# Shaping an antibody against a pentapeptide repeat protein

A tryptophan lay among the loops of our target, a pentapeptide repeat-containing protein from Nocardia jinanensis, with its broad ring available to an antibody Fv. Every structure and every change in binding described here came from computation, and none from a laboratory experiment.

Target, possibly one domain of the protein: MLLSGSGLDFTNSDLSGLDLLGAELSEAILTDVKLIGTDLYTAWLTAADIRRADLSGADLRKVQGRGCHAQHAVFHGADL

Starting Fv: VH: QVQLVQSGAELKKPGASVKLSCKASGYTFTDYLMSWVKQATGQGLEWIGEIVPYKDRAYYNEKFKGRATLTADKSTSTAYMELRSLRSEDSAVYFCARGDGPHGFDIWGTGTTVTVSS VL: DIQMTQSPSSLSASVGDRVTITCKASDHILGALAWYQQKPGQAPRLLISGASSLQTGVPSRFSGSGTGKDYTLTISSLQPEDFATYYCQQSATRKRTFGGGTKVEIK

The predicted pose of the binder on its target:
């Protein structure tokens, strides 16, 4: 069971190009979110739901991504 | 050799401030993060915060926010922690520790003892 | 905030014994857990990251396991140099938190 009551819901949002460096997004619902070219360096995505999210061109270096649900997420040109 | 060299012991009175240093060598300073960890005598470990030298960004344990300031000087590969409005419960050993986000702290400084007494 | 409850707080064991130390997280941390060894007057030393990944130079008698909220550090055959305090630490969230420590005494 994931942490209850703590995740923010960003479903279908466009967060592309944002500075989300070090962002606390553990358990966030990021289903169908656009994160194209987003700076996610050192972001915290533990147990986040990124199904069908578009992370093309994102900076994902040093991310905590354990337990992410990433079915159909796109990472074209992302920096890992 | 990768190492973190910390500044020497500090003796302070309540209400004073202290600024501790942590000089990194043997690796590219901006490729890693630097955390600070408190250990009071005979006690466990408490995370204070971390700085991301690459972007000069700092994040804090809310317990220390408002009193602690983390900075880094990329030209000297040195991280700093300033702790203001010192109290007796701030007496502790303070460690700097290198991290990379998804893993533990793999390199630790030797620690700096801060003693706050009337 | 994720609290880490570590047990026991102390234990005594003989050289050659199998020692098990546990940490329980207040919320799921999904394997984002490290174990440290600290000897008196020294900085902590990272033993294990990612719940089970042994750091280079750490003896193979140390191992880690666990999932979800429940994690263990095992020393398969205790040696005299293993006298120390052991800490777990979660990194599932930006605010890292440590267990309270387990002091292991040889005897």
């Amino acid at each position: 069971m994931l942490l209850s009551g703590s995740g923010l819901d960003f479903t279908n949002s466009d967060l592309s190009g944002l500075d989300l460096l070090g962002a606390e997004l553990s358990e966030a619902i990021l289903t169908d979110v656009k994160l194209i070219g987003t700076d996610l360096y050192t972001a915290w995505l533990t147990a986040a739901d990124i199904r069908r999210a578009d992370l093309s061109g994102a900076d994902l270096r040093k991310v905590q991504g354990r337990g992410c649900h990433a079915q159909h997420a796109v990472f074209h040109g992302a920096d890992l | 050799q990768v190492q973190l060299v910390q500044s020497g012991a500090e003796l302070k009175k309540p209400g004073a401030s202290v600024k501790l240093s942590c000089k990194a060598s043997g690796y590219t300073f901006t490729d890693y993060l630097m955390s600070w960890v408190k250990q009071a005598t005979g006690q466990g470990l408490e995370w204070i915060g971390e700085i991301v030298p690459y972007k000069d960004r700092a994040y804090y344990n809310e317990k220390f926010k408002g009193r602690a300031t983390l900075t880094a000087d990329k030209s000297t590969s040195t991280a700093y922690m300033e702790l203001r409005s010192l109290r007796s419960e701030d007496s502790a050993v303070y460690f700097c520790a290198r991290g990379d986000g998804p893993h533990g702290f793999d390199i630790w400084g030797t620690g700096t003892t801060v003693t706050v007494s009337s | 905030d994720i609290q880490m409850t570590q047990s026991p707080s102390s234990l005594s064991a003989s050289v050659g014994d199998r020692v098990t130390i546990t940490c329980k997280a207040s919320d799921h941390i999904l394997g984002a857990l490290a174990w440290y060894q600290q000897k008196p007057g020294q900085a902590p030393r990272l033993l294990i990251s990612g719940a089970s990944s042994l750091q280079t130079g750490v003896p193979s008698r140390f191992s880690g396991s666990g999932t979800g909220k429940d994690y263990t550090l095992t020393i398969s055959s205790l040696q005299p140099e293993d006298f120390a305090t052991y800490y777990c630490q979660q990194s599932a969230t930006r605010k890292r938190t440590f267990g309270g420590g387990t002091k292991v005494e040889i005897k």

That tryptophan was Trp44. Target residues carry no prefix, while H: and L: mark the antibody's heavy and light chains, each numbered sequentially. Each round made substitutions in the template, the best design up to that point.

## Round 1: H:Leu33 to Glu, L:Arg94 to Pro

H:Leu33, in CDR-H1, rested on Thr42. L:Arg94, in CDR-L3, lay against Glu24 and Trp44 and hydrogen-bonded with Gly22 and Glu24. Predicted binding was weaker, and the template stayed.

The glutamate formed a salt bridge with Lys62, as did H:Asp100, but proline lost the hydrogen bonds. Having neither a backbone NH nor arginine's reach, it was the likelier liability.

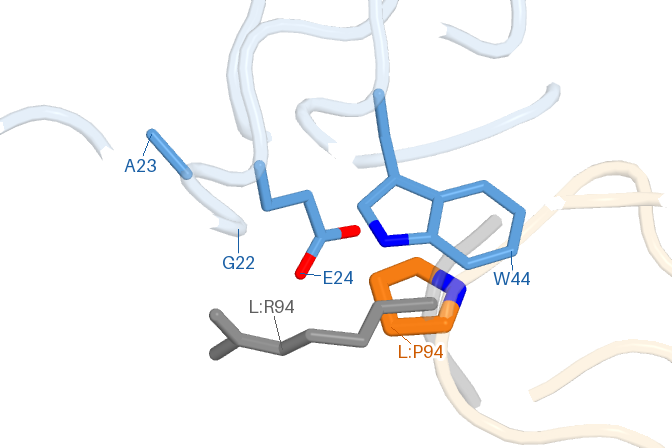
L:Arg94 to Pro beside Gly22, Glu24 and Trp44, with the old side chain gray, the new one orange and target residues blue. Only one of the repeated predictions is pictured each time, with dashes for its possible hydrogen bonds; the text follows the consensus of the predictions, so the two can differ.

## Round 2: H:Leu33 to Glu, L:Leu30 to Tyr

The same substitution beside Thr42 was paired with one in CDR-L1, where L:Leu30 touched Ala47 and Arg66. Predicted affinity was higher, and both entered the template.

H:Glu33 and H:Asp100 again paired with Lys62. The tyrosine kept the backbone hydrogen bond to Arg66 and spread onto Thr46 and Gly67. Charge pairing and wider coverage could each have contributed.

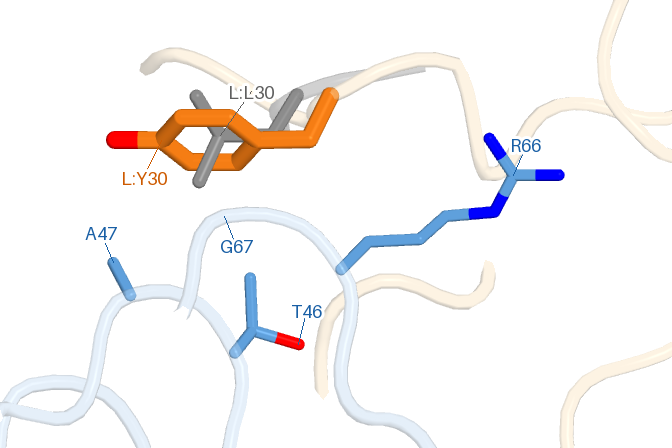
L:Leu30 to Tyr with Thr46, Ala47, Arg66 and Gly67.

## Round 3: H:Gly101 to Leu, L:Thr93 to Arg

H:Gly101, in CDR-H3, only grazed Trp44 and Lys62, and L:Thr93 hardly reached Glu24, Ser26 and Trp44. The modelled interaction got stronger, and both were carried forward.

Leucine settled against Thr42 and Trp44, while arginine lay along Ser26 and formed a salt bridge with Glu27. Together they apparently filled underused space, although H:Pro102 slipped off Lys62 and Val63.

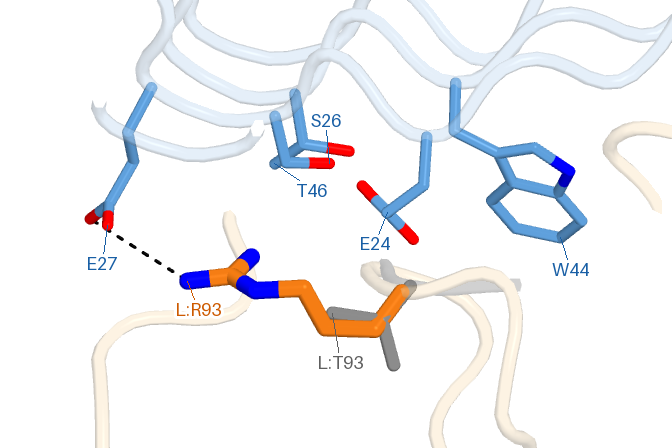
L:Thr93 to Arg near Glu24, Ser26, Glu27 and Trp44.

## Round 4: H:Gly99 to Lys, H:Asp100 to Asn, H:Leu101 to Tyr

In CDR-H3, H:Gly99 brushed Lys62, H:Asp100 paired with it, and H:Leu101 covered Thr42 and Trp44. The predicted effect was strongly negative, so none was kept.

No reliable binding arrangement emerged. Removing an acid and adding a base near Lys62 may have been unfavorable, as may the larger ring.

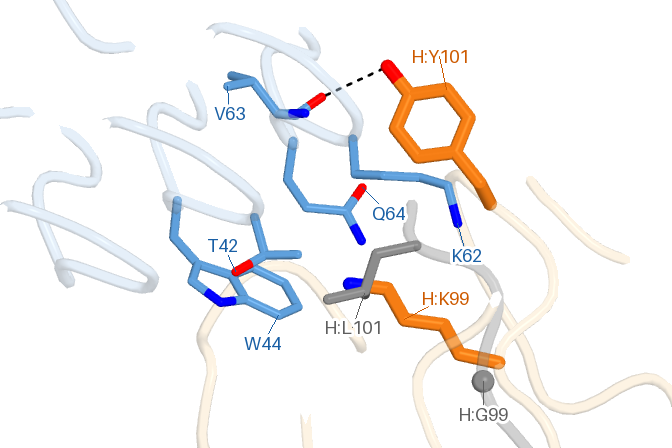
H:Leu101 to Tyr and H:Gly99 to Lys near Thr42, Trp44 and Lys62.

## Round 5: L:Tyr30 to Trp, L:Ser91 to Lys

L:Tyr30 covered Thr46, Ala47, Arg66 and Gly67, and L:Ser91 hydrogen-bonded to Gln64 through its backbone. Predicted binding was much weaker, and the pair was dropped.

Both positions kept their contacts, which left the result unexplained. Extra bulk or the added charge might have been hard to accommodate.

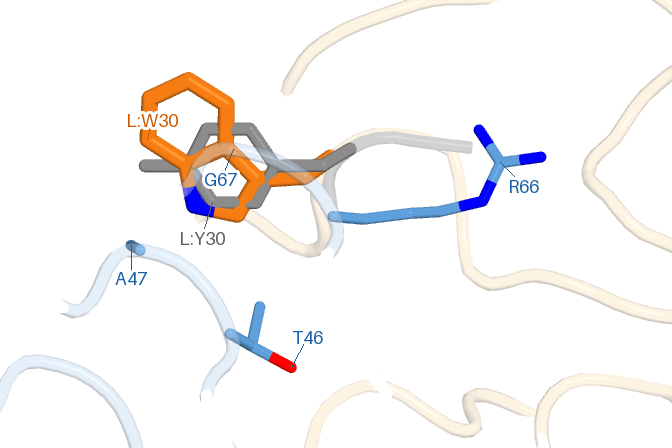
L:Tyr30 to Trp with Thr46, Ala47, Arg66 and Gly67.

## Round 6: L:Ala32 to Asp, L:Gly50 to Tyr

L:Ala32 skimmed Gln64 and Arg66, while L:Gly50, in CDR-L2, scarcely met Arg66. This pair was expected to hurt considerably and was discarded.

Aspartate gained a hydrogen bond to Gln64 and a salt bridge with Arg66, and tyrosine leaned on Arg66. However, L:Ala92 lost its hydrogen bond to Ser26. Perhaps crowding shifted the light chain; the new contacts alone did not explain the outcome.

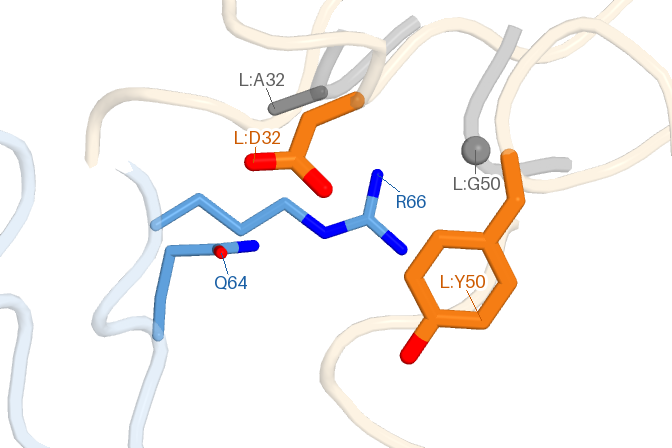
L:Ala32 to Asp and L:Gly50 to Tyr beside Gln64 and Arg66.

## Round 7: H:Arg57 to Asp, H:Asp100 to Asn, L:Ser91 to Arg

H:Arg57, in CDR-H2, paired with Asp19 and touched Leu21. H:Asp100 paired with Lys62, and L:Ser91 bonded to Gln64. Predicted affinity was far lower, leaving the template unchanged.

The complex could not be placed with confidence. Both salt-bridging charges had been removed, and an acid facing Asp19 would probably be repelled.

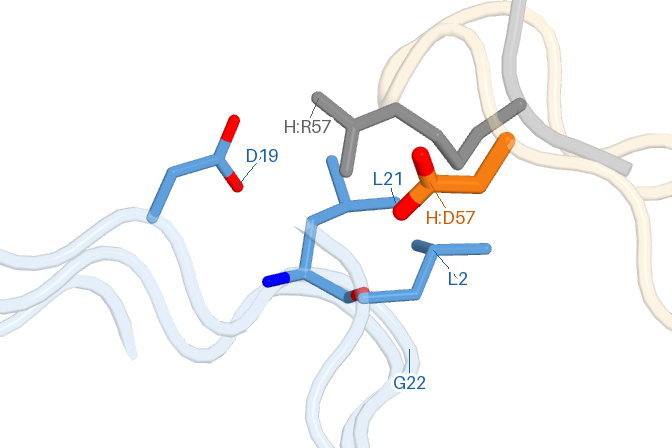
H:Arg57 to Asp, overlaid on the template's pose, near Asp19 and Leu21.

## Round 8: H:Leu101 to Ile, H:Pro102 to Ile

H:Leu101 sat against Thr42 and Trp44, and H:Pro102 against Gln64. The modelled interaction got much weaker, and neither substitution survived.

Both isoleucines reached Lys62, but position 102 left Gln64 and H:Asp100 lost its salt bridge. Branched side chains and the loss of proline's rigidity may have reshaped the loop.

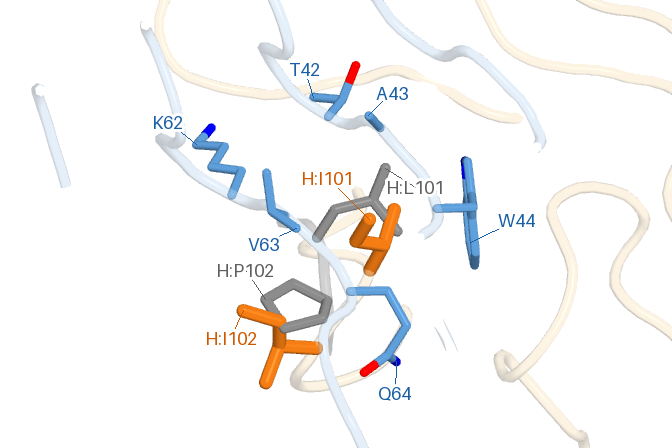
H:Leu101 to Ile and H:Pro102 to Ile near Thr42, Trp44, Lys62 and Gln64.

## Round 9: H:Tyr54 to Arg, H:Tyr59 to His, L:Tyr30 to His

In CDR-H2, H:Tyr54 touched Tyr41, while H:Tyr59 touched Leu2, Leu21 and Gly22 and hydrogen-bonded to Leu21's backbone. L:Tyr30 covered the patch around Arg66. Predicted binding was stronger, and all three joined the template.

H:Arg54 added a hydrogen bond to Tyr41, despite sitting near the similarly charged Arg61. H:His59 retained only Gly22, L:His30 preserved the tyrosine's contacts, and L:Ser91 now met Trp44. The new bond may have helped, but no substitution could be credited separately.

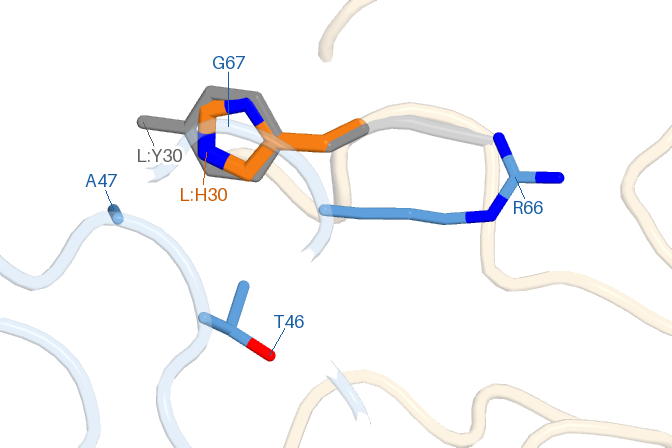
L:Tyr30 to His with Thr46, Ala47, Arg66 and Gly67.

## Round 10: H:Glu50 to Asp, H:Asp100 to Phe, L:Gly31 to Ser

H:Glu50 lay at the fringe of Trp44 and L:Gly31 at the fringe of Arg66, while H:Asp100 paired with Lys62. The set was expected to hurt badly and was rejected.

The binding geometry was uncertain. As in rounds 4 and 7, the acid at position 100 was gone, suggesting that its charge mattered, though it never changed alone.

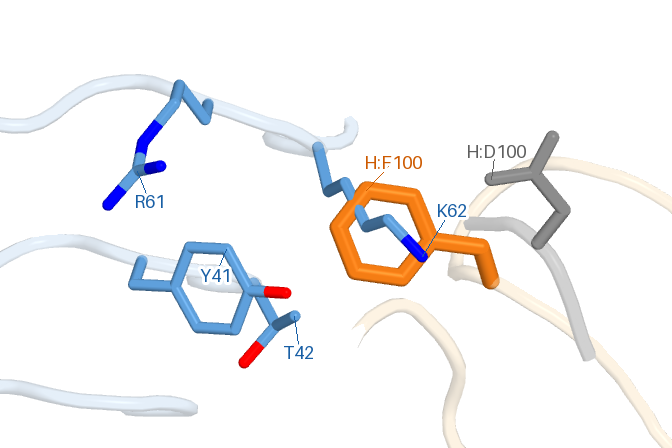
H:Asp100 to Phe, superimposed on the template's pose, near Tyr41, Arg61 and Lys62.

## Round 11: H:Leu101 to Trp, L:Asp27 to Gly, L:Ala32 to Gly

H:Leu101 contacted Thr42 and Trp44, L:Asp27 sat near the likewise negative Glu27, and L:Ala32 grazed Gln64 and Arg66. Predicted affinity came out far lower, so the template stood.

No dependable pose resulted. Any relief of repulsion was perhaps outweighed by tryptophan's bulk or a more flexible CDR-L1.

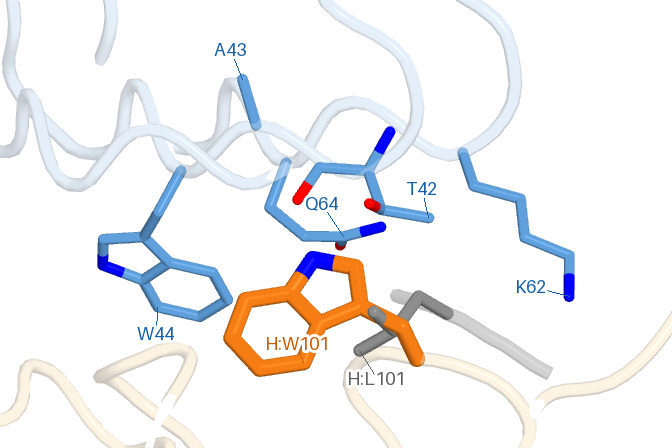
H:Leu101 to Trp near Thr42, Trp44 and Lys62.

## Round 12: H:Glu33 to Leu, H:Leu101 to Asn, L:His30 to Tyr

H:Glu33 touched Thr42 and paired with Lys62, H:Leu101 covered Thr42 and Trp44, and L:His30 lay by Arg66. The predicted effect was negative, and nothing was retained.

Asparagine stayed on Trp44 and hydrogen-bonded to Thr42 and the Lys62 backbone, while tyrosine matched histidine's contacts. The new bonds seemingly could not repay the lost salt bridge and reduced hydrophobic surface.

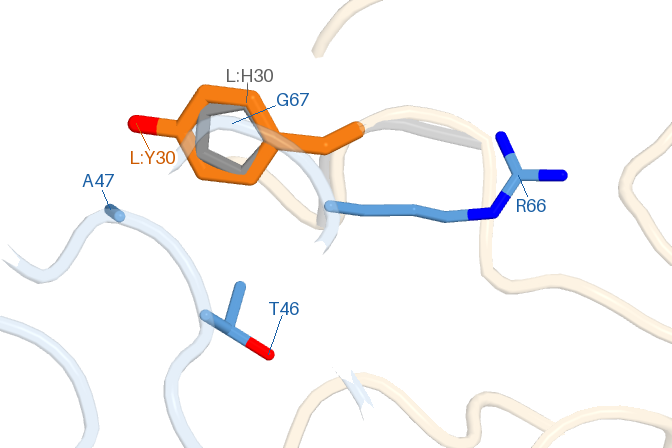
L:His30 to Tyr with Thr46, Ala47, Arg66 and Gly67.

## Round 13: H:Lys55 to Phe, H:Leu101 to Asp, L:His30 to Trp

H:Lys55 touched Leu21 and paired with Asp39, H:Leu101 rested on Thr42 and Trp44, and L:His30 covered the Arg66 patch. The modelled interaction got weaker, and these were set aside.

Phenylalanine reached Tyr41 but gave up the salt bridge, and aspartate left Trp44. Either loss could have mattered, while tryptophan found no additional partners.

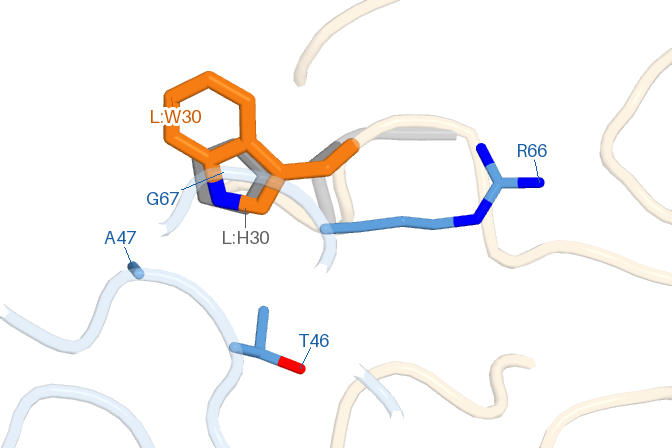
L:His30 to Trp with Thr46, Ala47, Arg66 and Gly67.

## Round 14: H:Glu33 to Gln, L:Gly31 to Ala, L:Ser91 to Gly

H:Glu33 met Thr42 and Lys62, L:Gly31 brushed Arg66, and L:Ser91 contacted Trp44 and Gln64. Predicted binding became much weaker, and the template was kept.

Neutral glutamine lost the Lys62 salt bridge, glycine lost Trp44, and L:His30 lost its hydrogen bond to Arg66. These losses plausibly added up.

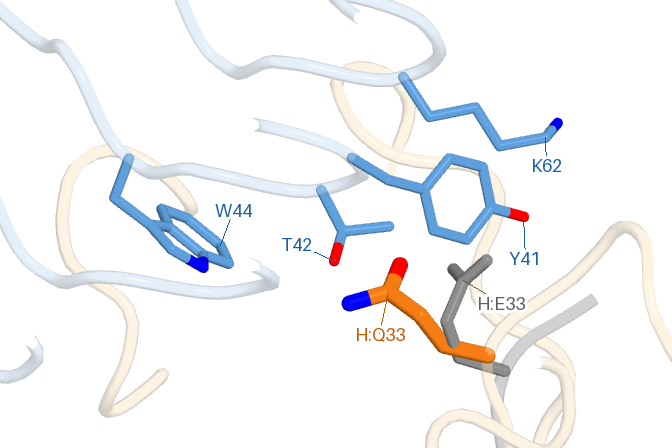
H:Glu33 to Gln near Thr42 and Lys62.

## Round 15: L:His30 to Tyr, L:Ala92 to Ser

L:His30 spanned Thr46, Ala47, Arg66 and Gly67, and the backbone of L:Ala92 bonded to Ser26 and Thr46. Predicted affinity was essentially unchanged, so the template remained.

Tyrosine reproduced histidine's contacts, suggesting that either ring suited the patch. Serine lost the Ser26 bond and L:Ser91 left Trp44, at little apparent net cost.

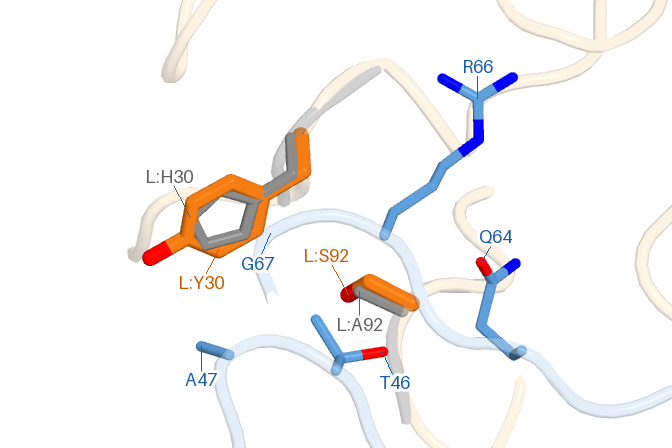
L:His30 to Tyr and L:Ala92 to Ser near Thr46, Ala47 and Arg66.

## Round 16: H:Thr30 to Ile, L:Arg96 to Leu

H:Thr30 made glancing contact with Tyr41, and L:Arg96 lay against Trp44. The predicted effect was sharply negative, and both were dropped.

The new residues kept those contacts, but the antibody loosened at Leu21, Gly22 and Gly67. Arginine may have offered the tryptophan a cation–π interaction that leucine could not.

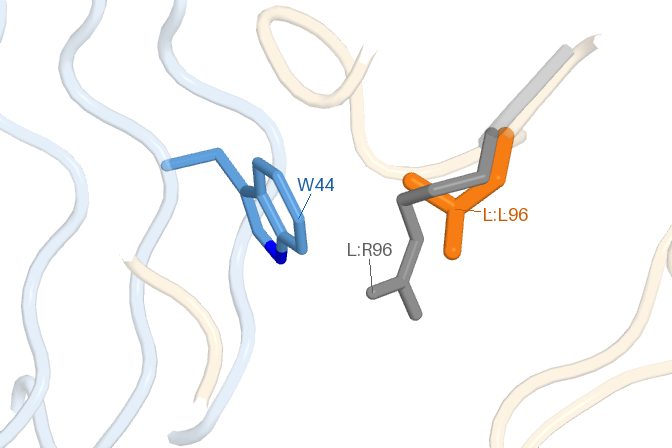
L:Arg96 to Leu beside Trp44.

## Round 17: H:Leu101 to Trp, H:Pro102 to Ile

H:Leu101 covered Thr42 and Trp44, with H:Pro102 on Gln64. These substitutions were expected to hurt greatly and were not adopted.

Tryptophan touched Trp44, Val63, Gln64 and Arg66 and hydrogen-bonded to the backbone of Lys62 and Val63. Yet it left Thr42, and isoleucine found no stable partner. As in round 8, replacing proline may have disturbed the loop.

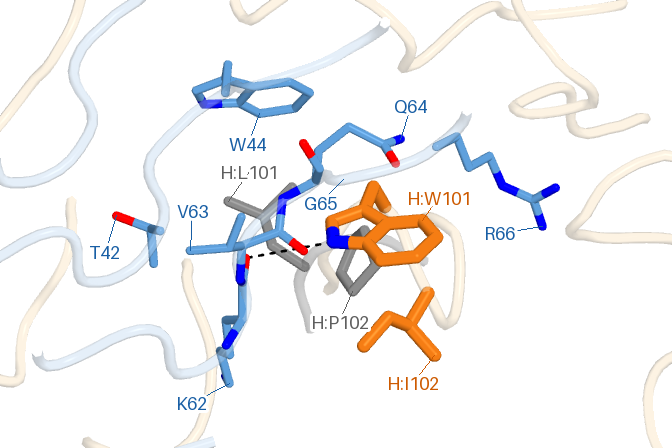
H:Leu101 to Trp and H:Pro102 to Ile near Trp44, Lys62, Val63, Gln64 and Arg66.

## Round 18: H:Glu33 to Tyr, L:His30 to Arg, L:Ala32 to Asp

H:Glu33 engaged Thr42 and Lys62, L:His30 lay against Arg66, and L:Ala32 skimmed Gln64 and Arg66. The modelled interaction got far weaker, and the template held.

No trustworthy complex was obtained. Losing an acid beside Lys62 and placing a positive charge beside Arg66 were both plausible causes.

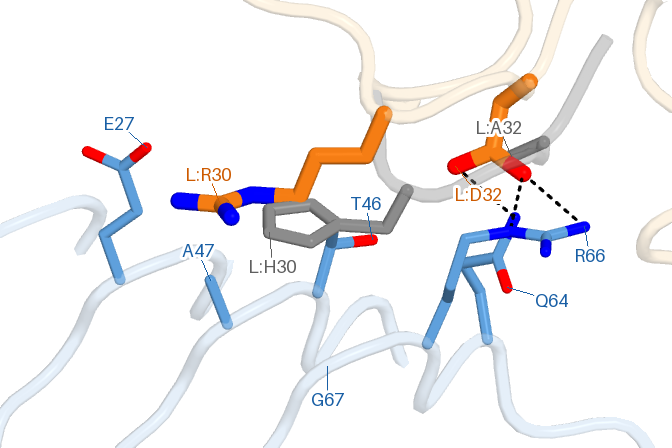
L:His30 to Arg and L:Ala32 to Asp near Gln64 and Arg66.

## What this target wants from a binder

The best design came from round 9, with a confidently modelled interface and much stronger predicted binding than the start. Its new residues were H:Glu33, H:Arg54, H:His59, H:Leu101, L:His30 and L:Arg93.

Final Fv: VH: QVQLVQSGAELKKPGASVKLSCKASGYTFTDYEMSWVKQATGQGLEWIGEIVPRKDRAHYNEKFKGRATLTADKSTSTAYMELRSLRSEDSAVYFCARGDLPHGFDIWGTGTTVTVSS VL: DIQMTQSPSSLSASVGDRVTITCKASDHIHGALAWYQQKPGQAPRLLISGASSLQTGVPSRFSGSGTGKDYTLTISSLQPEDFATYYCQQSARRKRTFGGGTKVEIK

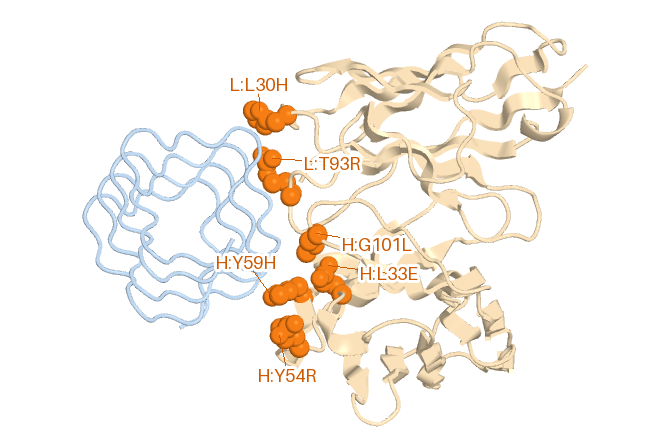
The final complex, with the target pale blue, the antibody pale orange and side chains that differ from the start as orange spheres.

Because substitutions always came in groups, each positional preference was an inference. The predictions favored surrounding Trp44 with a medium hydrophobic side chain, H:Leu101, and with L:Arg94 and L:Arg96. They favored complementary charges nearby: acids at H:33 and H:100 for Lys62, and bases at H:55, H:57 and L:93 for Asp39, Asp19 and Glu27. Histidine or tyrosine at L:30 suited the Arg66 patch, arginine at H:54 could bond to Tyr41, and H:Pro102 and L:Ser91 held Gln64.

The predictions argued against removing those charges, putting large aromatic or polar residues at H:101, replacing H:Pro102 or L:Ser91, and enlarging the small light-chain residues near Arg66. Extra contacts were not enough when the surrounding fit suffered.